An exposed phenylalanine at the end of a helix marks this site on the target, a HicB-like antitoxin domain-containing protein. The binder is an antibody Fv.

Target sequence: MIREFNVVIEKDSDGYFVASIPNLKGCHTQAKSLDILMVRIQEAAEICLEFENQDSPSTEFVGIQKIVVEV

Starting design: VH: EVQLVQSGAEVKKPGSSVKVSCKASGGSSNRLDFSWVRQAPGQGLEWMGGILDVFASTNYAQKFQGRVTITADESTSTAYMELSSLRSEDTAVYYCARPPTPREPFGFDSWGQGTLVTVSS VL: NFMLTQPHSVSESPGKTVTISCTRSSGSIGSNYIYWYQQRPGSAPTTVIYRNTNRPSGVPDRFSGSIDSSSNSASLTISGLKTEDEADYYCQSHDLSVYLIVFGGGTKLTVL

Folding the sequences together gives this model.
Amino acid sequence: MIREFNVVIEKDSDGYFVASIPNLKGCHTQAKSLDILMVRIQEAAEICLEFENQDSPSTEFVGIQKIVVEV
Amino acid sequence: EVQLVQSGAEVKKPGSSVKVSCKASGGSSNRLDFSWVRQAPGQGLEWMGGILDVFASTNYAQKFQGRVTITADESTSTAYMELSSLRSEDTAVYYCARPPTPREPFGFDSWGQGTLVTVSS
Amino acid sequence: NFMLTQPHSVSESPGKTVTISCTRSSGSIGSNYIYWYQQRPGSAPTTVIYRNTNRPSGVPDRFSGSIDSSSNSASLTISGLKTEDEADYYCQSHDLSVYLIVFGGGTKLTVL
């Protein structure tokens, strides 16, 4: 069965790319390049899916919006 | 097969810090996934924390949060555990341990020989 | 967080079979892997069971692991007991969502 996930990618202050999957608890990793990052997040997701809680609420992806907040 | 060789025994005074090293050899990867487990005299095994390389994370047991720092140096294949504000109850053998592969980060197949840290006045 | 509870000690005669239990306090035993370690006095632990039921190379087939979801427990079974099996045995599991590793309290096996 094929499942799809949205990966959120950010760049930290040390220049690492950081990836996370909001719908998979604990699924995150980082790397110095995007190519390596995508390999690593795929591996992390496969591990997280072995332990996915069947009682977790199912959610539908709707979108990502950026907001600006003056602090 | 991976061998984990730890630094030698240490005697420390209360209030000081100790840093134990664990060098991996034999393996083809410069893996960063190490855990630290301690055992006080006559007591059981107690997980302190570890690096989970596949998730690029370092996690600590709540009991040690704030006193323990676990790091690794990929270039030397060496992990470190530093425990600060030492007390007499920190007297223990400290083991490093490593999972069989980065994709099986849930248990350990390799253990260091242990490092005795004695905390006495 | 969760705890793994083991009996403090068990004993049995050479040639017999012993079972060491490991009960998980919260969360399903079957949702995470169980590992078993043997530790002889003065030595580092060694792995005798990984991922619930698997034996590492060099571990005799008289060591076996099992899971019982109804009692929320795991068991290490050692058949054909030998005097060299006398050691401390620890179960271990995890919670991936917060990356937590937990050992059981340990069981001293005496072979009489």

Binder residues carry H: or L: for the heavy or light chain, target residues have no prefix, and numbering is sequential along each chain. The phenylalanine, F51, shares its helix with nonpolar A44, I47 and C48 and charged R40, E43, E46 and E50. A strand carrying H28, T29 and Q30 lies alongside. All structures and binding outcomes here are computational estimates, and none has been measured.

## Mutant 1

The swap L:S97->Q lengthens a CDR-L3 serine that rests against K25. Predicted binding is essentially unchanged, so the starting sequence remains the working design. Glutamine meets the same lysine, and its extra reach seems to add little.

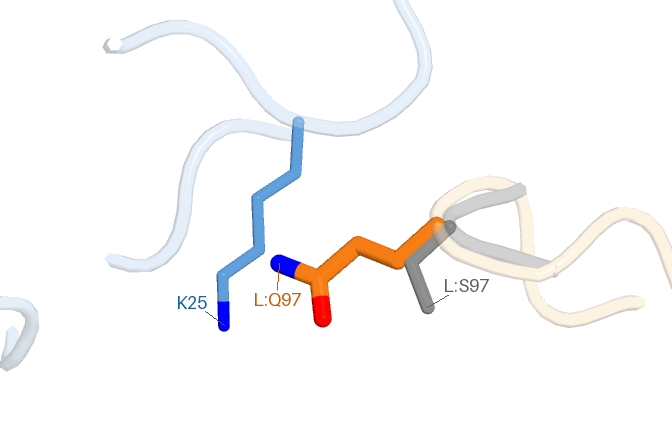
L:S97->Q beside K25, with the old side chain gray, the new one orange and target residues blue. The close-ups each come from a single predicted structure, whose polar contacts are dashed; only those that persist from model to model count as bonds in the text.

## Mutant 2

In CDR-H3, H:F106->N replaces a ring lying against I47 and F51. The predicted effect is negative. The mutant cannot be placed reliably on the target, but a small polar amide is probably a poor match for two hydrophobic side chains.

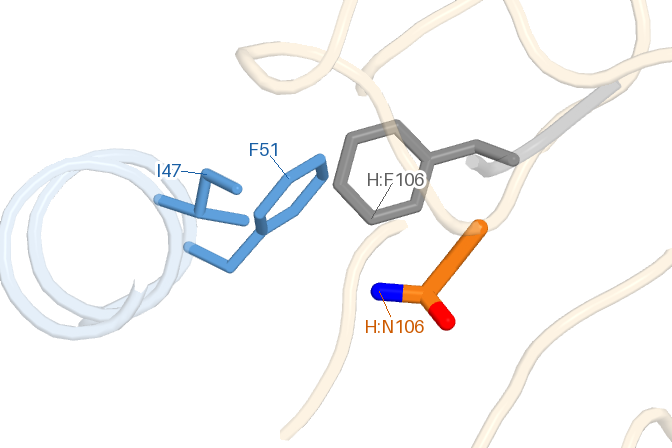
H:F106->N with target I47 and F51.

## Mutant 3

H:F55->Y and L:S31->L come together. The CDR-H2 phenylalanine contacts A44, I47 and C48 and has a backbone hydrogen bond to H28, while the CDR-L1 serine grazes F51. This mutant is expected to be a weaker binder. Its pose is uncertain, and the pair alone cannot show which swap is responsible.

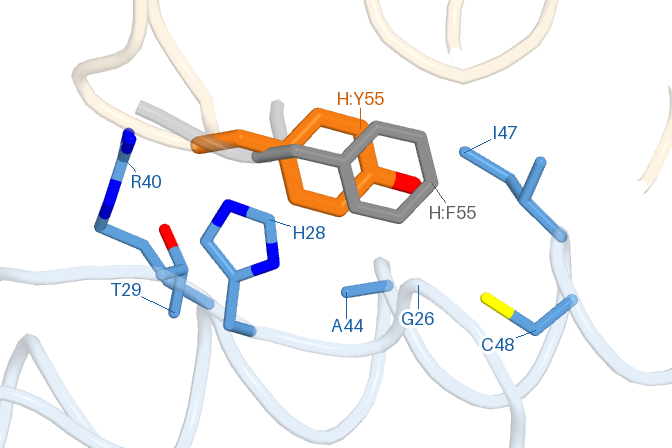
H:F55->Y laid onto the earlier pose, near H28, A44, I47 and C48.

## Mutant 4

H:R31->Y changes a CDR-H1 arginine that has no lasting contact with the target. The predicted effect is strongly positive, and this becomes the working design. Tyrosine makes no steady contact either. Elsewhere, H:E104 now meets F51 and L:Y99 hydrogen-bonds to H28, so the benefit may be indirect; contacts at the swapped position do not explain it.

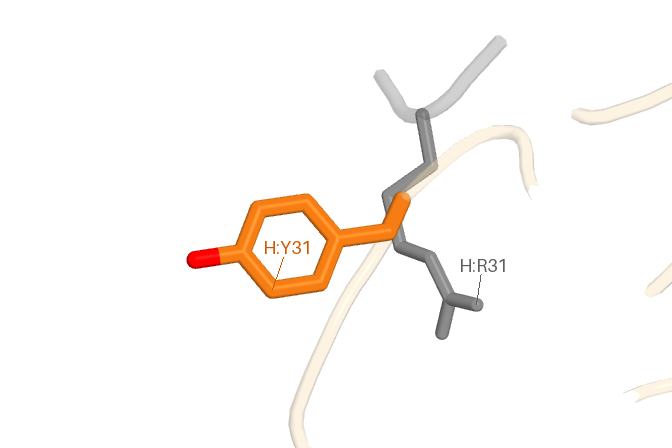
H:R31->Y, with no target residue near enough to draw.

## Mutant 5

H:D53->Q alters a CDR-H2 aspartate with a backbone hydrogen bond to R40, and L:G30->V alters a CDR-L1 glycine that brushes N53. A much weaker binder is expected, with no dependable pose. Losing negative charge near R40 or crowding the glycine's loop could each contribute.

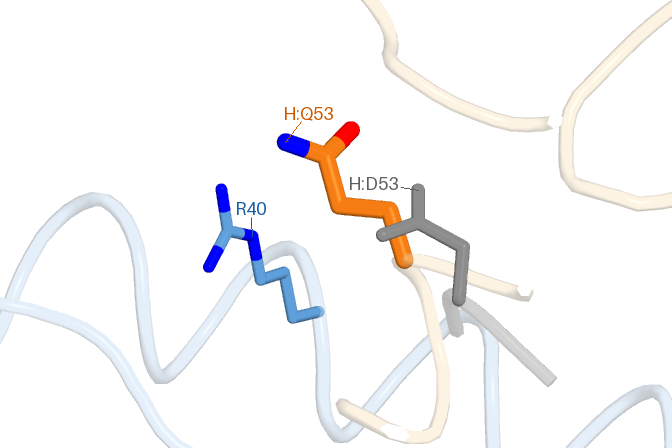
H:D53->Q beside target R40.

## Mutant 6

H:V54->Y enlarges a CDR-H2 valine that nestles against E43, A44 and I47, with a backbone hydrogen bond to T29. The predicted effect is strongly negative. No clear bound structure emerges; the space between helix and strand is probably too tight for tyrosine.

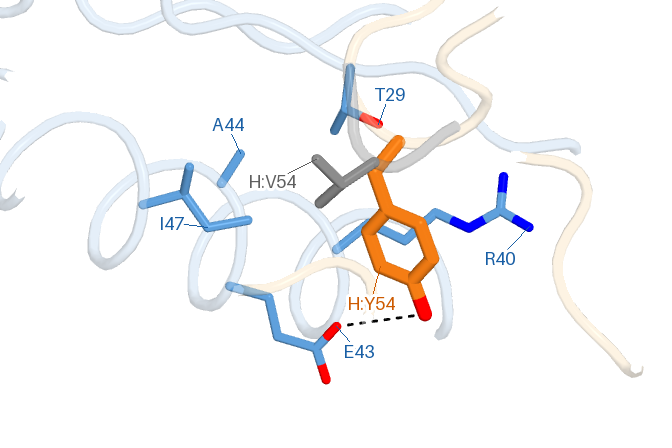
H:V54->Y among T29, R40, E43, A44 and I47.

## Mutant 7

In CDR-L3, L:H94->M removes a histidine that leans on F51 and hydrogen-bonds to its backbone. The mutant is expected to bind more weakly. Methionine keeps no steady target contact, H:E104 leaves F51, and L:Y33 loses its hold on E50. A flexible side chain with no hydrogen-bond donor apparently cannot stand in for the polar ring.

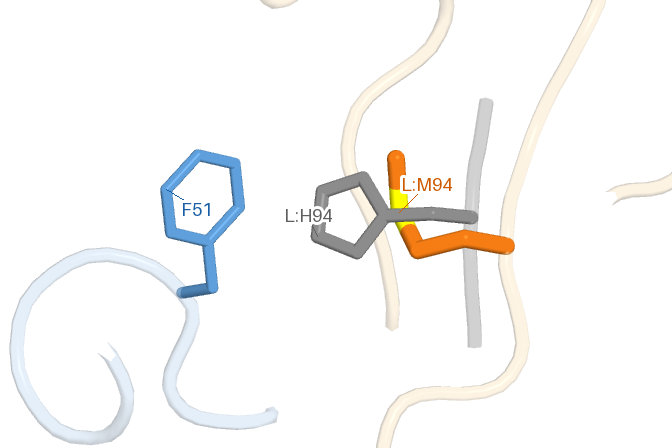
L:H94->M next to target F51.

## Mutant 8

H:F55->Y now appears alone, at the ring covering A44, I47 and C48. Its predicted effect is large and negative. The pose is unresolved, but the only addition is a hydroxyl, which suggests that this nonpolar patch lacks either room or a hydrogen-bond partner for it.

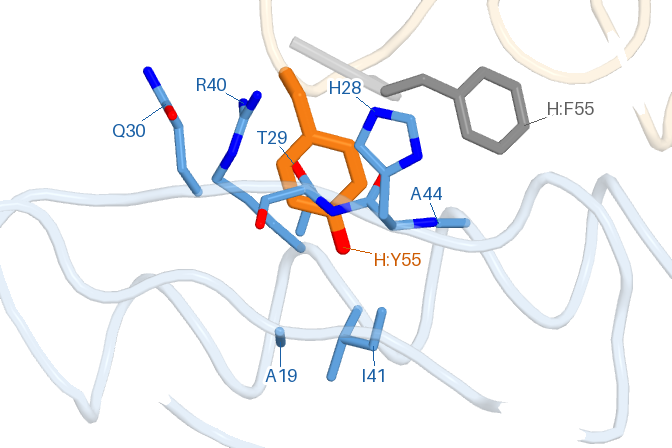
H:F55->Y laid onto the earlier pose, near H28, T29, R40 and A44.

## Mutant 9

H:R103->W removes a CDR-H3 arginine salt-bridged to E46, and L:S31->Q replaces a serine bonded to N53 backbone to backbone. Together they are expected to give a far weaker binder. With no trustworthy pose the cause stays open, though tryptophan's bulk is one candidate.

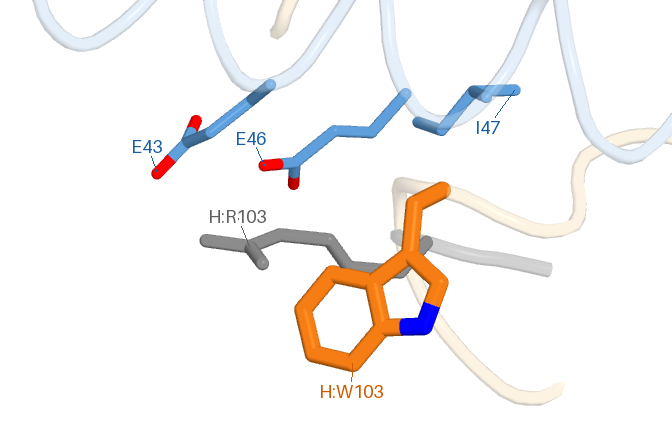
H:R103->W laid onto the earlier pose, with E43, E46 and I47.

## Mutant 10

H:P102->K replaces a CDR-H3 proline that only skims I47. The mutant is expected to be a stronger binder and becomes the working design. Lysine forms a salt bridge with E43, the likely source of the gain. H:V54 also adds a backbone hydrogen bond to R40, while H:A56 slips away from T29.

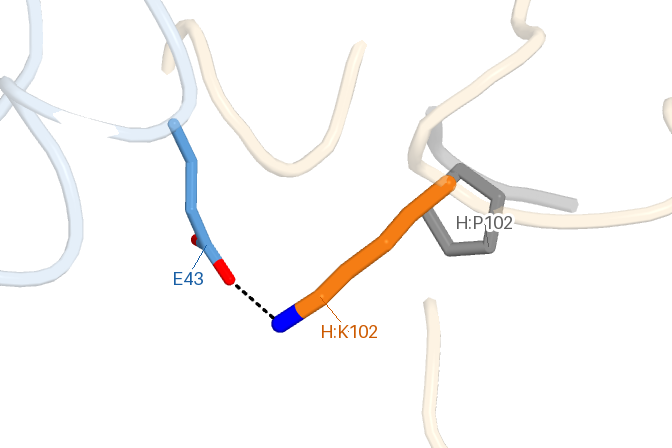
H:P102->K beside target E43.

## Mutant 11

H:D53->Y changes the aspartate, which by now holds R40 through both a backbone hydrogen bond and a salt bridge. The predicted effect is sharply negative. Tyrosine hardly reaches R40, H:V54 loses its bond to that arginine, and H:R103 parts from E43. New contacts with E50, F51 and N53 do not compensate, suggesting that a small acid suits this position.

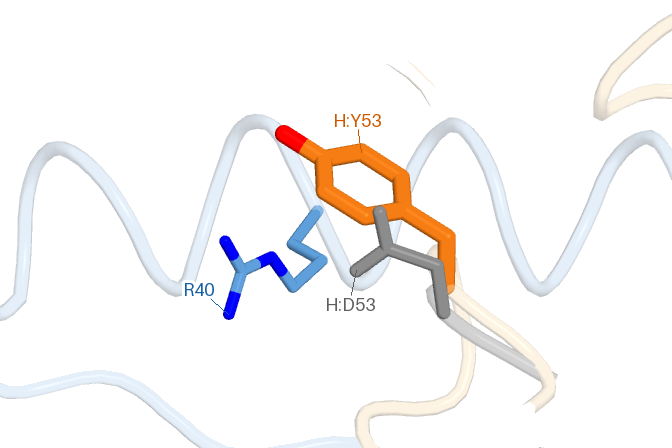
H:D53->Y beside target R40.

## Mutant 12

L:H94->Y and L:Y99->H exchange two ring types in CDR-L3. The old histidine contacts F51 and bonds to its backbone; the old tyrosine lies against G26 and H28 and hydrogen-bonds to both. The predicted effect is positive, and both swaps join the working design.

L:Y94 preserves both interactions with F51, and L:H99 keeps its predecessor's contacts except the hydrogen bond to H28. Elsewhere, H:P105 reaches F51 and L:R51 forms a salt bridge with E50. H:E104 moves from F51 toward the like-charged E50, and hydrogen bonds from H:V54 to R40 and L:Y33 to E50 disappear. The gain may reflect this wider resettling, and neither swap can be credited alone.

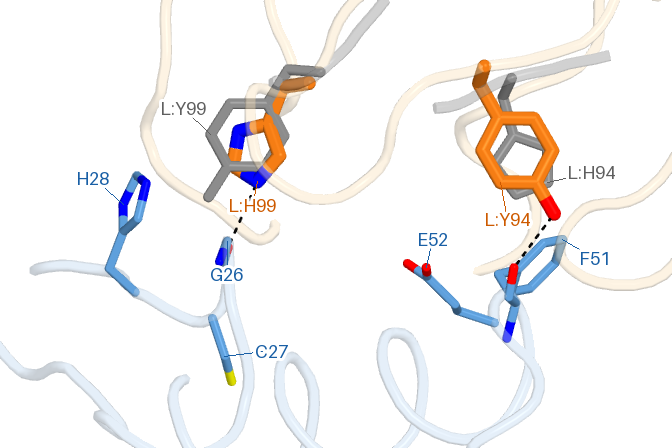
L:H94->Y and L:Y99->H with G26, C27, H28, F51 and E52.

## Mutant 13

L:N32->R replaces a CDR-L1 asparagine that hydrogen-bonds to the backbone of F51. The predicted effect is neutral, and the swap is not kept. Arginine bonds to the backbone of E52 instead, while L:Y33 gains contact with N53 and H:F55 a backbone bond to H28. This looks like an even trade.

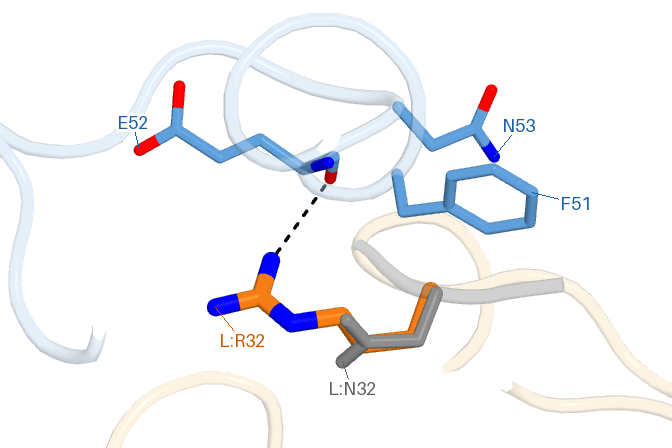
L:N32->R near F51, E52 and N53.

## Mutant 14

In CDR-H2, H:S57->Y enlarges a serine in faint contact with H28. The result is expected to be a much weaker binder. Tyrosine does settle against H28, H:E104 leaves E50 for F51, and L:S31 meets Q54. These contacts do not explain the loss, a reminder that more contact need not mean a better fit.

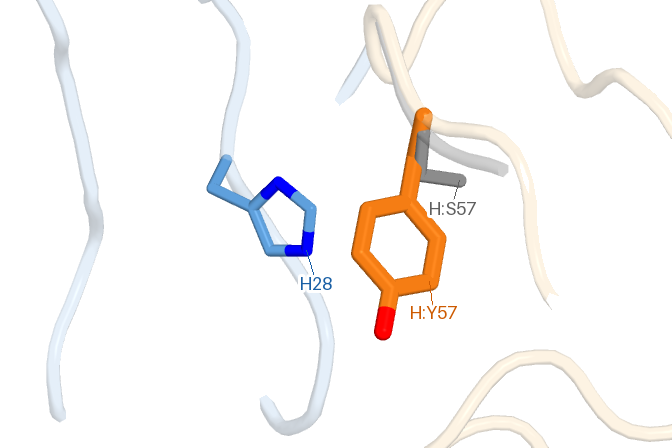
H:S57->Y beside target H28.

## Mutant 15

H:R103->N is paired with L:Y94->I. The arginine lies along E43 and I47 and bridges to E46; the tyrosine holds F51 by packing and a hydrogen bond. The predicted effect is strongly negative. Asparagine only grazes I47 and F51, isoleucine touches F51 without bonding to its backbone, and L:L96 loses E52, despite new light-chain contacts with E50 and N53. Losing the polar ring may matter, but the swaps are not separated here.

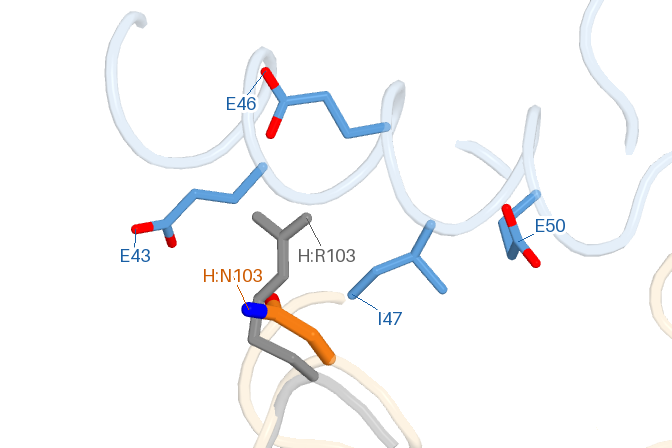
H:R103->N with E43, E46, I47 and E50.

## Mutant 16

H:R103->K keeps the charge of the arginine that contacts E43, E46 and I47. Predicted binding stays about level, and the working design is unchanged. Lysine merely brushes E43, I47 and F51, with no bridge to E46. H:P105 loses F51, but H:E104 shifts there from E50 and L:Y33 bonds to E50, perhaps offsetting the losses.

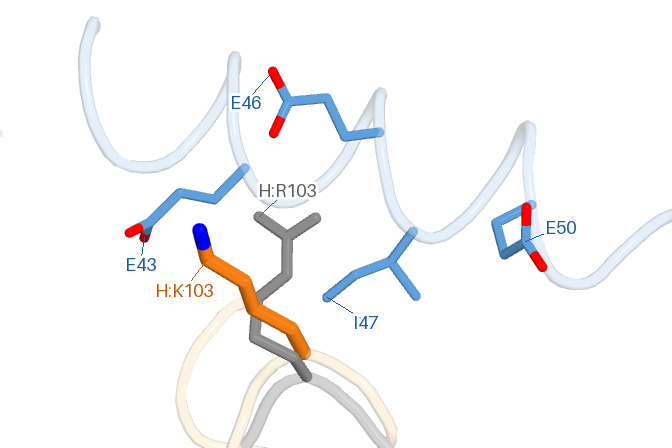
H:R103->K with E43, E46, I47 and E50.

## Mutant 17

H:R103->S strips both length and charge from the same salt-bridging arginine. The mutant is expected to bind about equally well and is not carried forward. Serine scarcely reaches I47 and F51, while L:Y33 bonds to E50 and H:E104 moves away from it. The E46 bridge thus seems dispensable, which points tentatively to L:Y94->I as the problem in mutant 15.

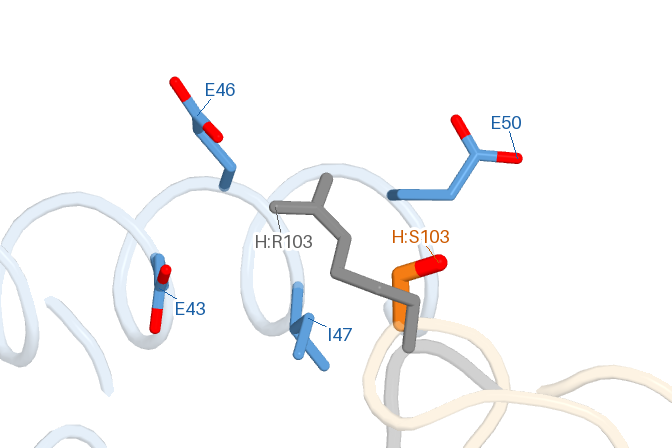
H:R103->S with E43, E46, I47 and E50.

## What the target asks of a binder

The best design is mutant 12, carrying H:R31->Y, H:P102->K, L:H94->Y and L:Y99->H. Its interface is confidently modelled, and it is expected to be a far stronger binder than the start.

Final design: VH: EVQLVQSGAEVKKPGSSVKVSCKASGGSSNYLDFSWVRQAPGQGLEWMGGILDVFASTNYAQKFQGRVTITADESTSTAYMELSSLRSEDTAVYYCARPPTKREPFGFDSWGQGTLVTVSS VL: NFMLTQPHSVSESPGKTVTISCTRSSGSIGSNYIYWYQQRPGSAPTTVIYRNTNRPSGVPDRFSGSIDSSSNSASLTISGLKTEDEADYYCQSYDLSVHLIVFGGGTKLTVL

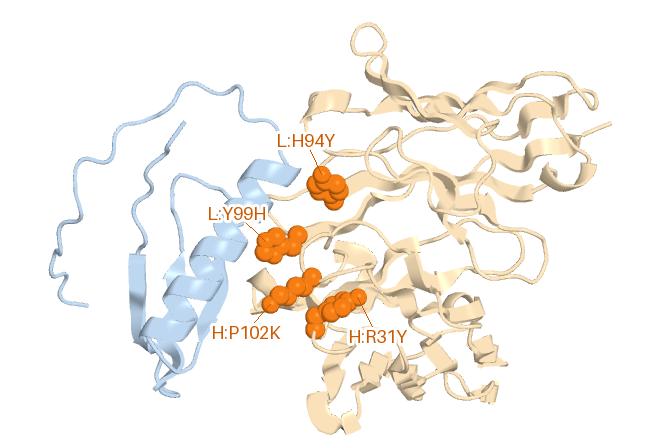
The final complex, with the target pale blue, the binder pale orange and side chains that differ from the start as orange spheres.

The predictions favor a closely fitted hydrophobic core: compact H:V54 and hydroxyl-free H:F55 on the patch around A44 and I47, and aromatic H:F106 against F51. At L:94 they favor a ring that both packs against F51 and donates a hydrogen bond to its backbone, with tyrosine doing best alongside histidine at L:99. Around that core they favor complementary charges, with aspartate at H:53 near R40 and lysine at H:102 facing E43. Tyrosine at H:31 brings a large predicted gain without steady target contact.

There is some freedom at H:103, which accepts lysine or serine, at L:97, which accepts glutamine, and at L:32, which accepts arginine. The predictions argue against a small polar residue at H:106, a ringless side chain at L:94 and, above all, tyrosine at H:53, H:54, H:55 or H:57, where CDR-H2 meets the target's helix and strand.